# Mutating a minibinder against a DUF722 domain-containing protein

Target, a DUF722 domain-containing protein: MSKRLTKAQFQYIEDELRHYHETKNEMERLRLNVITGSIYREHVDENIGGSSSGGISNQVEQRTLLLDMDQQINRMKQLISAIDKTISNLNDEEKQLIHFRYWDRSKPTWTWIAIKLNMSESTAKRKRKVIVYEVARRLGY

Starting minibinder: QIPPEMRFLGRFYYRLFIRPRYPPPGISRGRRRRMRRFFYPYFRRYFERRGLDFDDELRELERRFQ

This is the structural model for those sequences.
């Protein structure tokens, strides 16, 4: 763990961990890029035949915006995959730590988590940091 | 109660265009603003087809992120 994350990078990964189950479930259920693409195809394709006489630059701009949106969706899929792979390699104790830290609705304190898992607060925070850094490593940070 | 998939789409739009999270995805602030303007009517219409108010969802998200 030779490379330190910035505070903003660390907080970003923690926020994505908090939303992980919601994001994963909705992506699996909805195939997100199909929905976003359907919104576009429905309206962009209807307009191509009617106003394309001088609209080549508008079509190029629209394609660029659509590609940018697709890239954002793919980034989200890559993030979820990185978290999936990180979680799949955790032992039961580490999975409980992540559950209590990010997914338990009671939002337990570090003190409670440490007692529950029979470790010091500093050990729990360090183990959490290692897990966050593993997600970061899989994202290429 | 708003369906979970619509809640997710609202959050996706909000986090991408209104309160962007770090790291930004290599899109300039100007490009992001153009994307926001371009995509807004499509998201609004998508919510309306399902009996939902997109602007209300964005206001609810704003309350949660103060």
């Amino acid at each position: 763990m030779s490379k330190r994350l910035t505070k903003a990078q660390f907080q970003y990964i923690e926020d994505e961990l908090r939303h992980y189950h919601e994001t994963k479930n909705e992506m699996e259920r909805l195939r997100l890029n199909v929905i976003t693409g359907s919104i576009y195809r429905e309206h962009v394709d209807e307009n191509i035949g009617g106003s394309s006489s001088g609209g080549i630059s508008n079509q190029v701009e629209q394609r660029t915006l659509l590609l940018d949106m697709d890239q954002q969706i793919n980034r989200m899929k890559q993030l979820i995959s990185a978290i999936d792979k990180t979680i799949s390699n955790l032992n039961d104790e580490e999975k409980q730590l992540i559950h209590f830290r990010y997914w338990d609705r009671s939002k337990p304190t570090w003190t409670w988590i440490a007692i529950k898992l029979n470790m010091s607060e500093s050990t729990a925070k360090r183990k959490r940091k290692v897990i966050v850094y593993e997600v970061a490593r899989r994202l290429g940070y | 109660q708003i369906p979970p998939e619509m809640r997710f789409l609202g959050r996706f739009y909000y986090r991408l265009f209104i309160r962007p999270r770090y790291p930004p995805p290599g899109i300039s602030r100007g490009r992001r603003r153009r994307m926001r303007r371009f995509f807004y009517p499509y998201f609004r219409r998508y919510f309306e087809r399902r009996g939902l108010d997109f602007d209300d969802e964005l206001r609810e998200l704003e309350r949660r992120f103060q």

All structures and binding effects here come from computational predictions, not measurements.

## 1. F38→Y/F39→L

With F38→Y/F39→L in helix 2, the design is expected to be a much weaker binder than its parent, the starting sequence. Binder F38 rests on target Q62 and L65, and F39 on target L65, L66 and M69. The variant cannot be placed reliably, so the effects of the added hydroxyl and the lost ring remain unresolved.

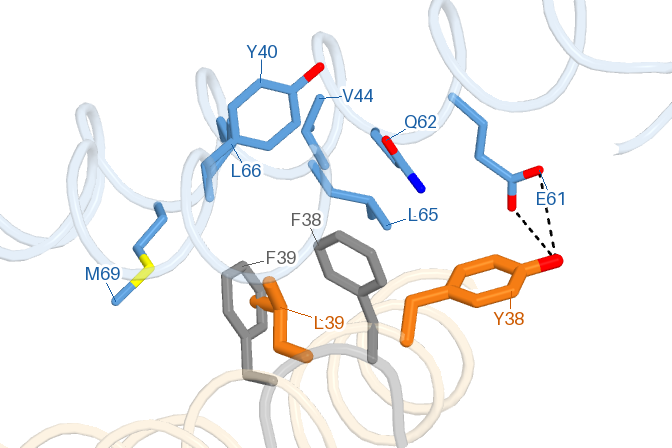
F38→Y/F39→L near target Q62, L65, L66 and M69, with old side chains gray, new ones orange and target residues blue. Each close-up shows one of several predicted models, with close polar atoms joined by dashes; the text goes by what most predictions agree on, which may be fewer bonds.

## 2. F12→Y/F39→R

F12→Y/F39→R is also expected to give a much weaker binder. In helix 1, binder F12 lies against target M69, I73 and M76, next to the patch under binder F39. No dependable complex emerges, plausibly because both mutations bring polar groups onto a hydrophobic surface.

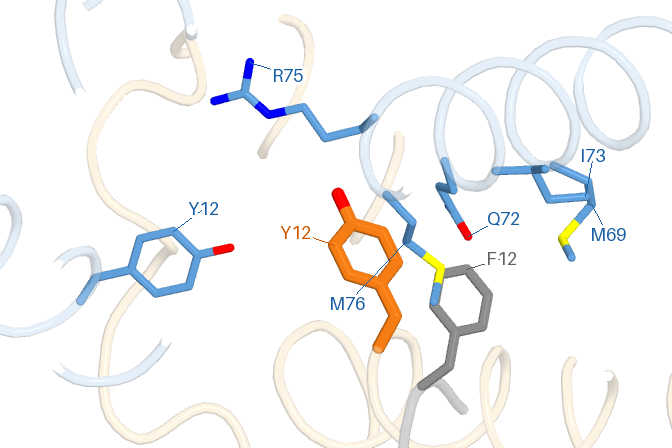
F12→Y beside target M69, I73 and M76.

## 3. L16→F

A much weaker binder is expected from L16→F in helix 1. The parent's leucine touches target M69 and Q72, while the variant has no reliable binding position. Phenylalanine is also hydrophobic, so its bulk or shape may be the problem.

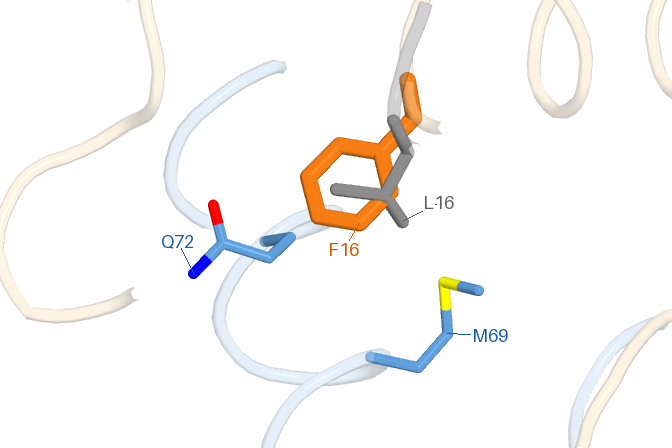
L16→F beside target M69 and Q72.

## 4. R11→K/F12→M

The helix 1 variant R11→K/F12→M is expected to be a weaker binder. Lysine keeps arginine's salt bridge to target E22 but loses target H19 and the hydrogen bond to T23. Methionine retains target M76 and trades M69 and I73 for L32. Either loss of a broad, flat group could matter.

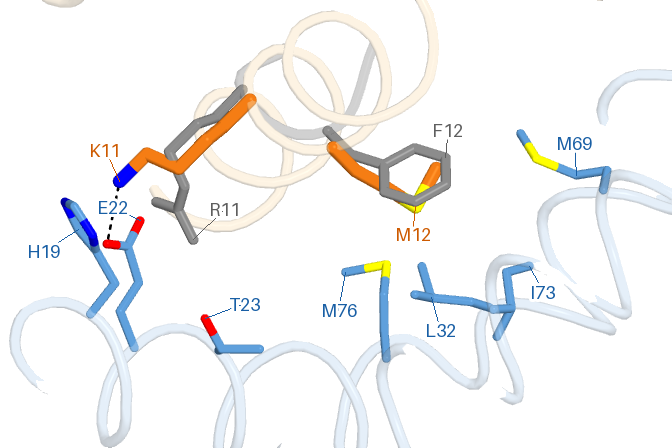
R11→K/F12→M among target H19, E22, T23, L32, M69, I73 and M76.

## 5. R21→E

R21→E, in the loop after helix 1, is expected to bind about as well as the parent and is not kept. Salt bridges to target D15 and E16 give way to contact with target A8. Binder R15 picks up target E16, which may offset the charge reversal.

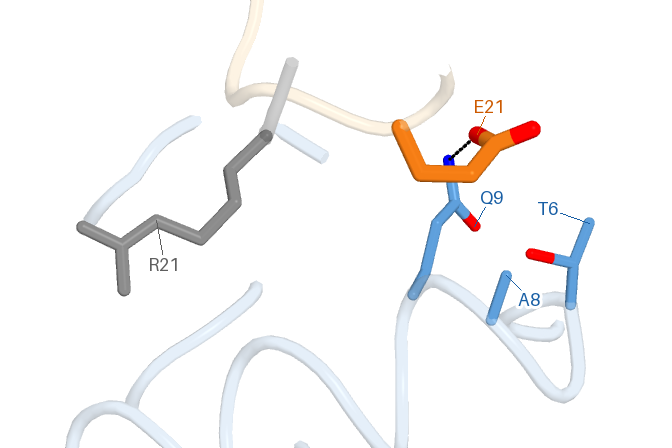
R21→E near target T6, A8 and Q9, with the old binder overlaid on the new pose.

## 6. E5→V/R21→M

Together, E5→V/R21→M are expected to make a much weaker binder. In helix 1, binder E5 pairs with target R29 and touches L30, despite lying near the like-charged target E26. The variant's placement is uncertain. Since position 21 tolerates glutamate, suspicion falls on valine, a poor helix former, but neither mutation is tested alone.

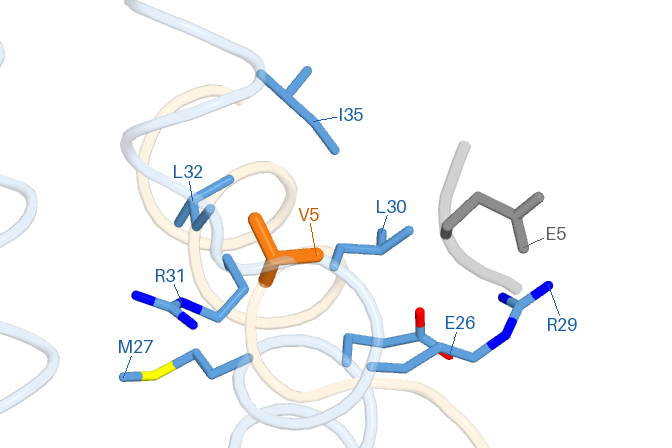
E5→V near target E26, R29 and L30, with the variant overlaid on the parent's pose.

## 7. R34→E/F39→A

R34→E/F39→A, both in helix 2, is expected to be a much weaker binder. No trustworthy complex is available to inspect, but glutamate could turn the salt bridge with target E61 into repulsion, and alanine removes the ring covering target L65, L66 and M69.

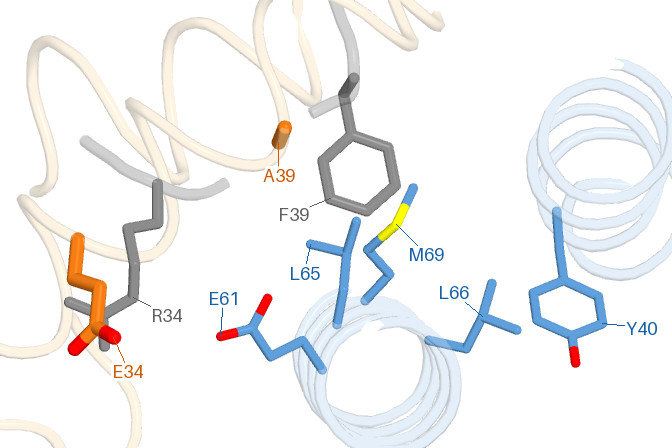
R34→E/F39→A beside target E61, L65, L66 and M69.

## 8. R21→N/F39→W

The expectation for R21→N/F39→W is again a much weaker binder. Asparagine lacks the charge that pairs with target D15 and E16, and tryptophan may be too large for the site at target L65, L66 and M69. Without a reliable structure, both explanations are tentative.

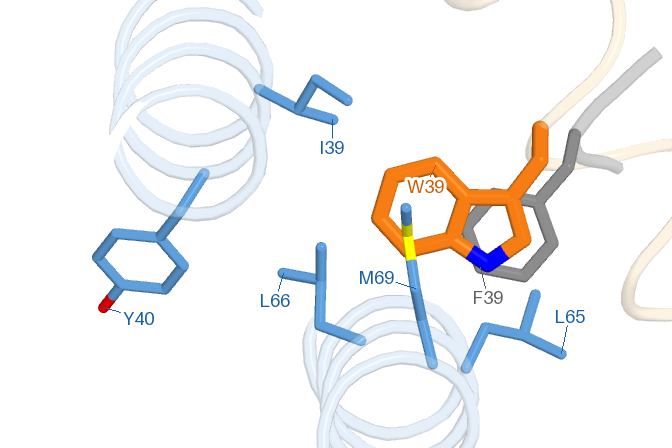
F39→W among target I39, Y40, L65, L66 and M69.

## 9. Y22→K/R49→Q

Y22→K/R49→Q leaves expected binding about unchanged, so the parent stays. In the loop, lysine only grazes target A8 and Y12, losing tyrosine's hydrogen bond to target Q9. In helix 2, glutamine gives up the salt bridge to target E42. New contacts, including binder F38 against target I39, may compensate.

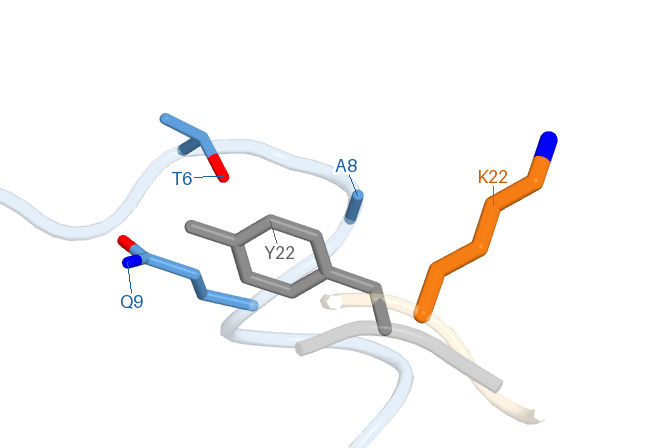
Y22→K near target T6, A8 and Q9.

## 10. R11→Y/Y42→I

R11→Y/Y42→I is expected to be a stronger binder and becomes the parent. Binder Y11 gives up the salt bridge to target E22 but lies along E22, T23 and E26, still hydrogen bonding to T23. In helix 2, isoleucine keeps target H43 and releases target I39, which binder L9 now reaches. Binder R7 also gains a salt bridge to target E26. The ring may suit this stretch of target helix, though neither mutation can be credited alone.

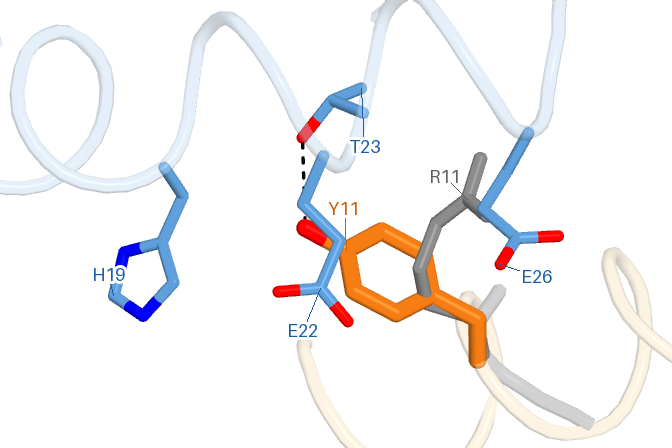
R11→Y beside target H19, E22, T23 and E26, with the old binder overlaid on the new pose.

## 11. F39→A

On the new parent, F39→A is expected to give a weaker binder. Phenylalanine spans target L65, L66 and M69, whereas alanine scarcely reaches M69. This isolates position 39 and suggests that covering the hydrophobic patch matters.

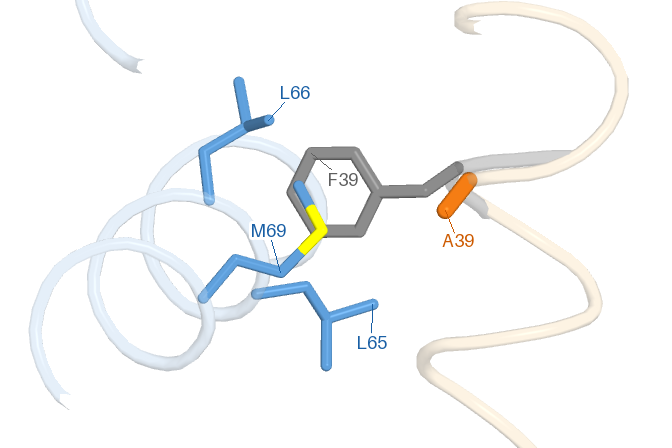
F39→A facing target L65, L66 and M69.

## 12. P25→L

The loop mutation P25→L is expected to produce a much weaker binder. Proline's contacts with target Y12 and Y141 are replaced by a backbone hydrogen bond to target R75. Proline may both suit those aromatic rings and stiffen the loop. Farther away, binder F8 loses target M27 and M76.

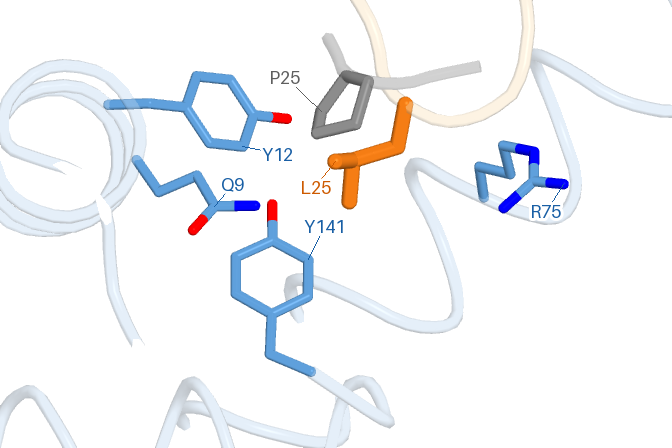
P25→L among target Q9, Y12, R75 and Y141.

## 13. F8→Q

A weaker binder is expected from F8→Q in helix 1. Glutamine stays against target E26 and L30 and adds R29, but loses the ring's contacts with target M27, L32 and M76. A polar amide is probably a poor match for that nonpolar cluster.

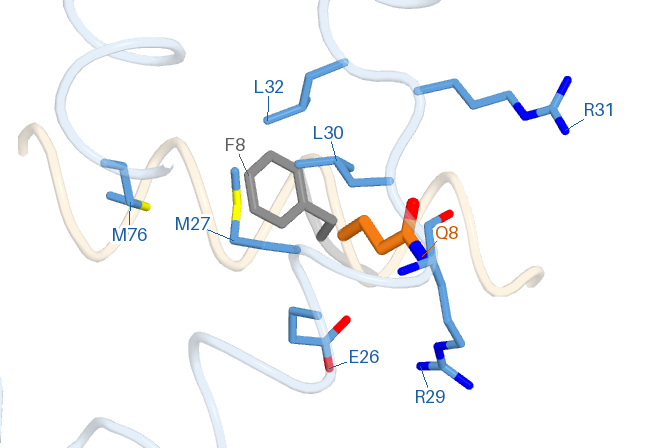
F8→Q among target E26, M27, R29, L30, L32 and M76.

## 14. R31→Y/R49→Y

With R31→Y/R49→Y in helix 2, the design is expected to be a much weaker binder. Binder Y31 still touches target D68, but a hydrogen bond replaces the salt bridge. Binder Y49 loses the bridges to target E42 and E46 and only brushes H43. These acidic sites appear to prefer positive charge, although step 9 tolerates losing R49 in the earlier parent.

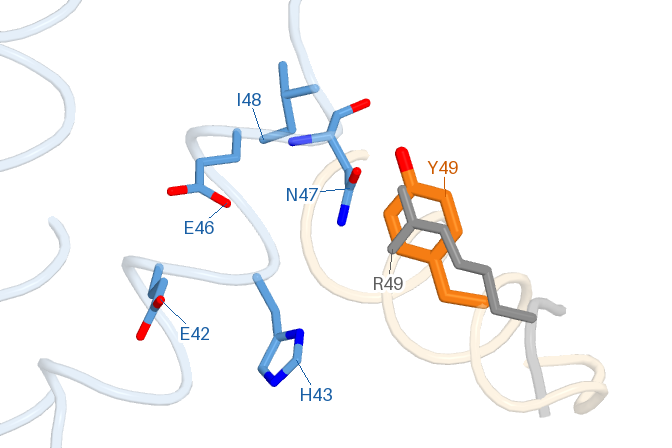
R49→Y near target E42, H43 and E46.

## 15. P24→E/F39→Y

P24→E/F39→Y is expected to be a weaker binder. In the loop, proline rests on target Y12, while glutamate only skims Y12, Q72 and R75. Binder Y39 keeps target L65 and M69 and hydrogen bonds to the L65 backbone, but loses L66. The new bond apparently does not repay the packing lost across the two sites.

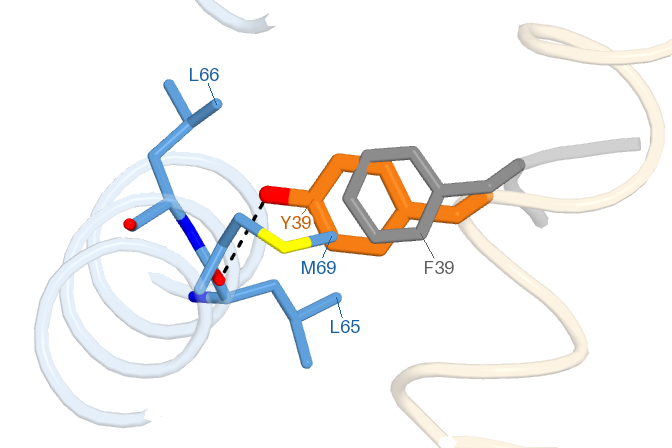
F39→Y facing target L65, L66 and M69.

## 16. Y11→N

Y11→N is expected to yield a weaker binder. Asparagine makes no lasting contact, forfeiting the ring's fit along target E22, T23 and E26 and its hydrogen bond to T23. The amide can form hydrogen bonds too, but is probably too short to reach.

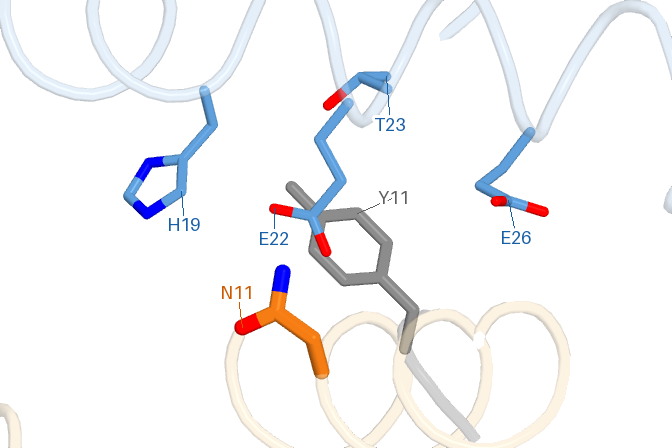
Y11→N beside target H19, E22, T23 and E26.

## 17. M35→L

For M35→L in helix 2, the expectation is a much weaker binder. Leucine keeps target D68 but exchanges M69 for L65, while binder F8 loses target M76 and binder F12 loses target Q72. A branched side chain may seat the helices differently from flexible methionine, though the contacts hardly explain so large an effect.

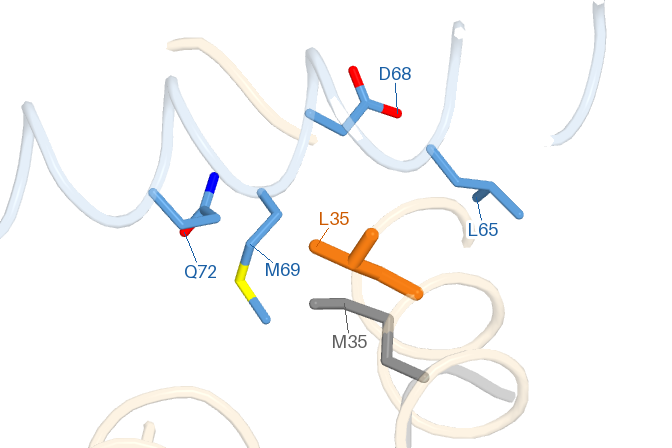
M35→L among target L65, D68, M69 and Q72.

## 18. I27→L

The loop mutation I27→L is expected to give a stronger binder and is carried forward. Both isomers lean on target Q72, so the local contact does not explain the gain. Moving the branch point may let neighbors settle: binder P25 gains target Q9, binder R31 pairs with target E61, and binder M35 reaches target L65.

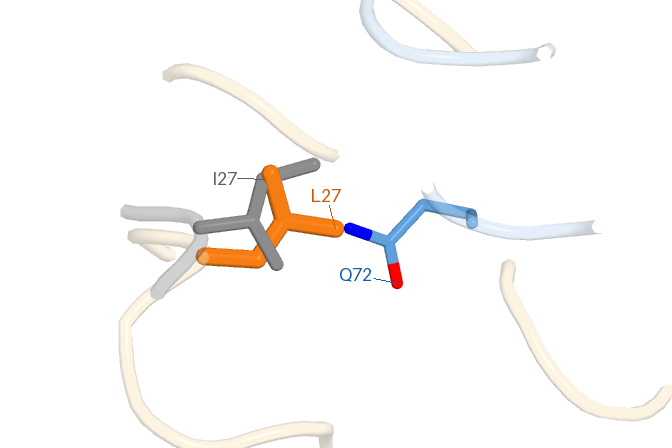
I27→L beside target Q72.

## 19. F12→M/R34→K

F12→M/R34→K is expected to be a weaker binder and is dropped. Methionine retains target M69, I73 and M76 but loses Q72, while lysine preserves the salt bridge to target E61. As in step 4, the missing ring is a plausible cause, but a second mutation clouds both comparisons.

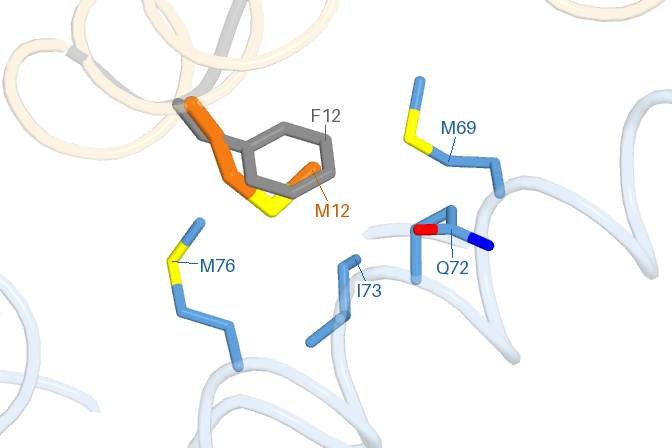
F12→M beside target M69, Q72, I73 and M76.

## Resulting design

The best design, from step 18, carries R11→Y/I27→L/Y42→I. It is expected to be a much stronger binder than the start, and its interface is predicted with confidence.

Final sequence: QIPPEMRFLGYFYYRLFIRPRYPPPGLSRGRRRRMRRFFYPIFRRYFERRGLDFDDELRELERRFQ

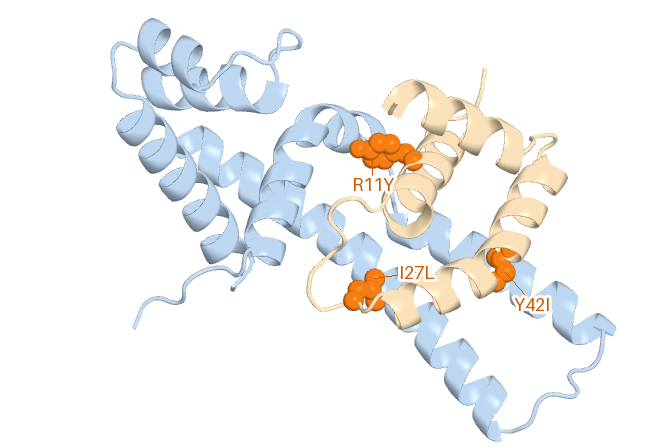
The final complex, with the target pale blue, the binder pale orange and the side chains of R11→Y/I27→L/Y42→I as orange spheres.

## What this target wants

The predictions favor a closely fitted hydrophobic center: binder F8 on target M27, L32 and M76, binder F12 on target M69, I73 and M76, and binder M35 and F39 around target L65 and M69. Nearby, they favor leucine at binder positions 16 and 27, proline at 25 against target Y12, and a long, hydrogen-bonding tyrosine at 11, introduced together with isoleucine at 42.

Around this center, the favored design sets binder R31, R34 and R49 against acidic target residues, although their individual contributions are unresolved. Binder positions 21 and 22 appear more forgiving.

The predictions disfavor a polar amide at binder position 8, short side chains at 11 or 39, and added bulk at 16. They also caution against assuming that hydrophobic residues are interchangeable: leucine is expected to strengthen binding at position 27 but greatly weaken it at 25 or 35.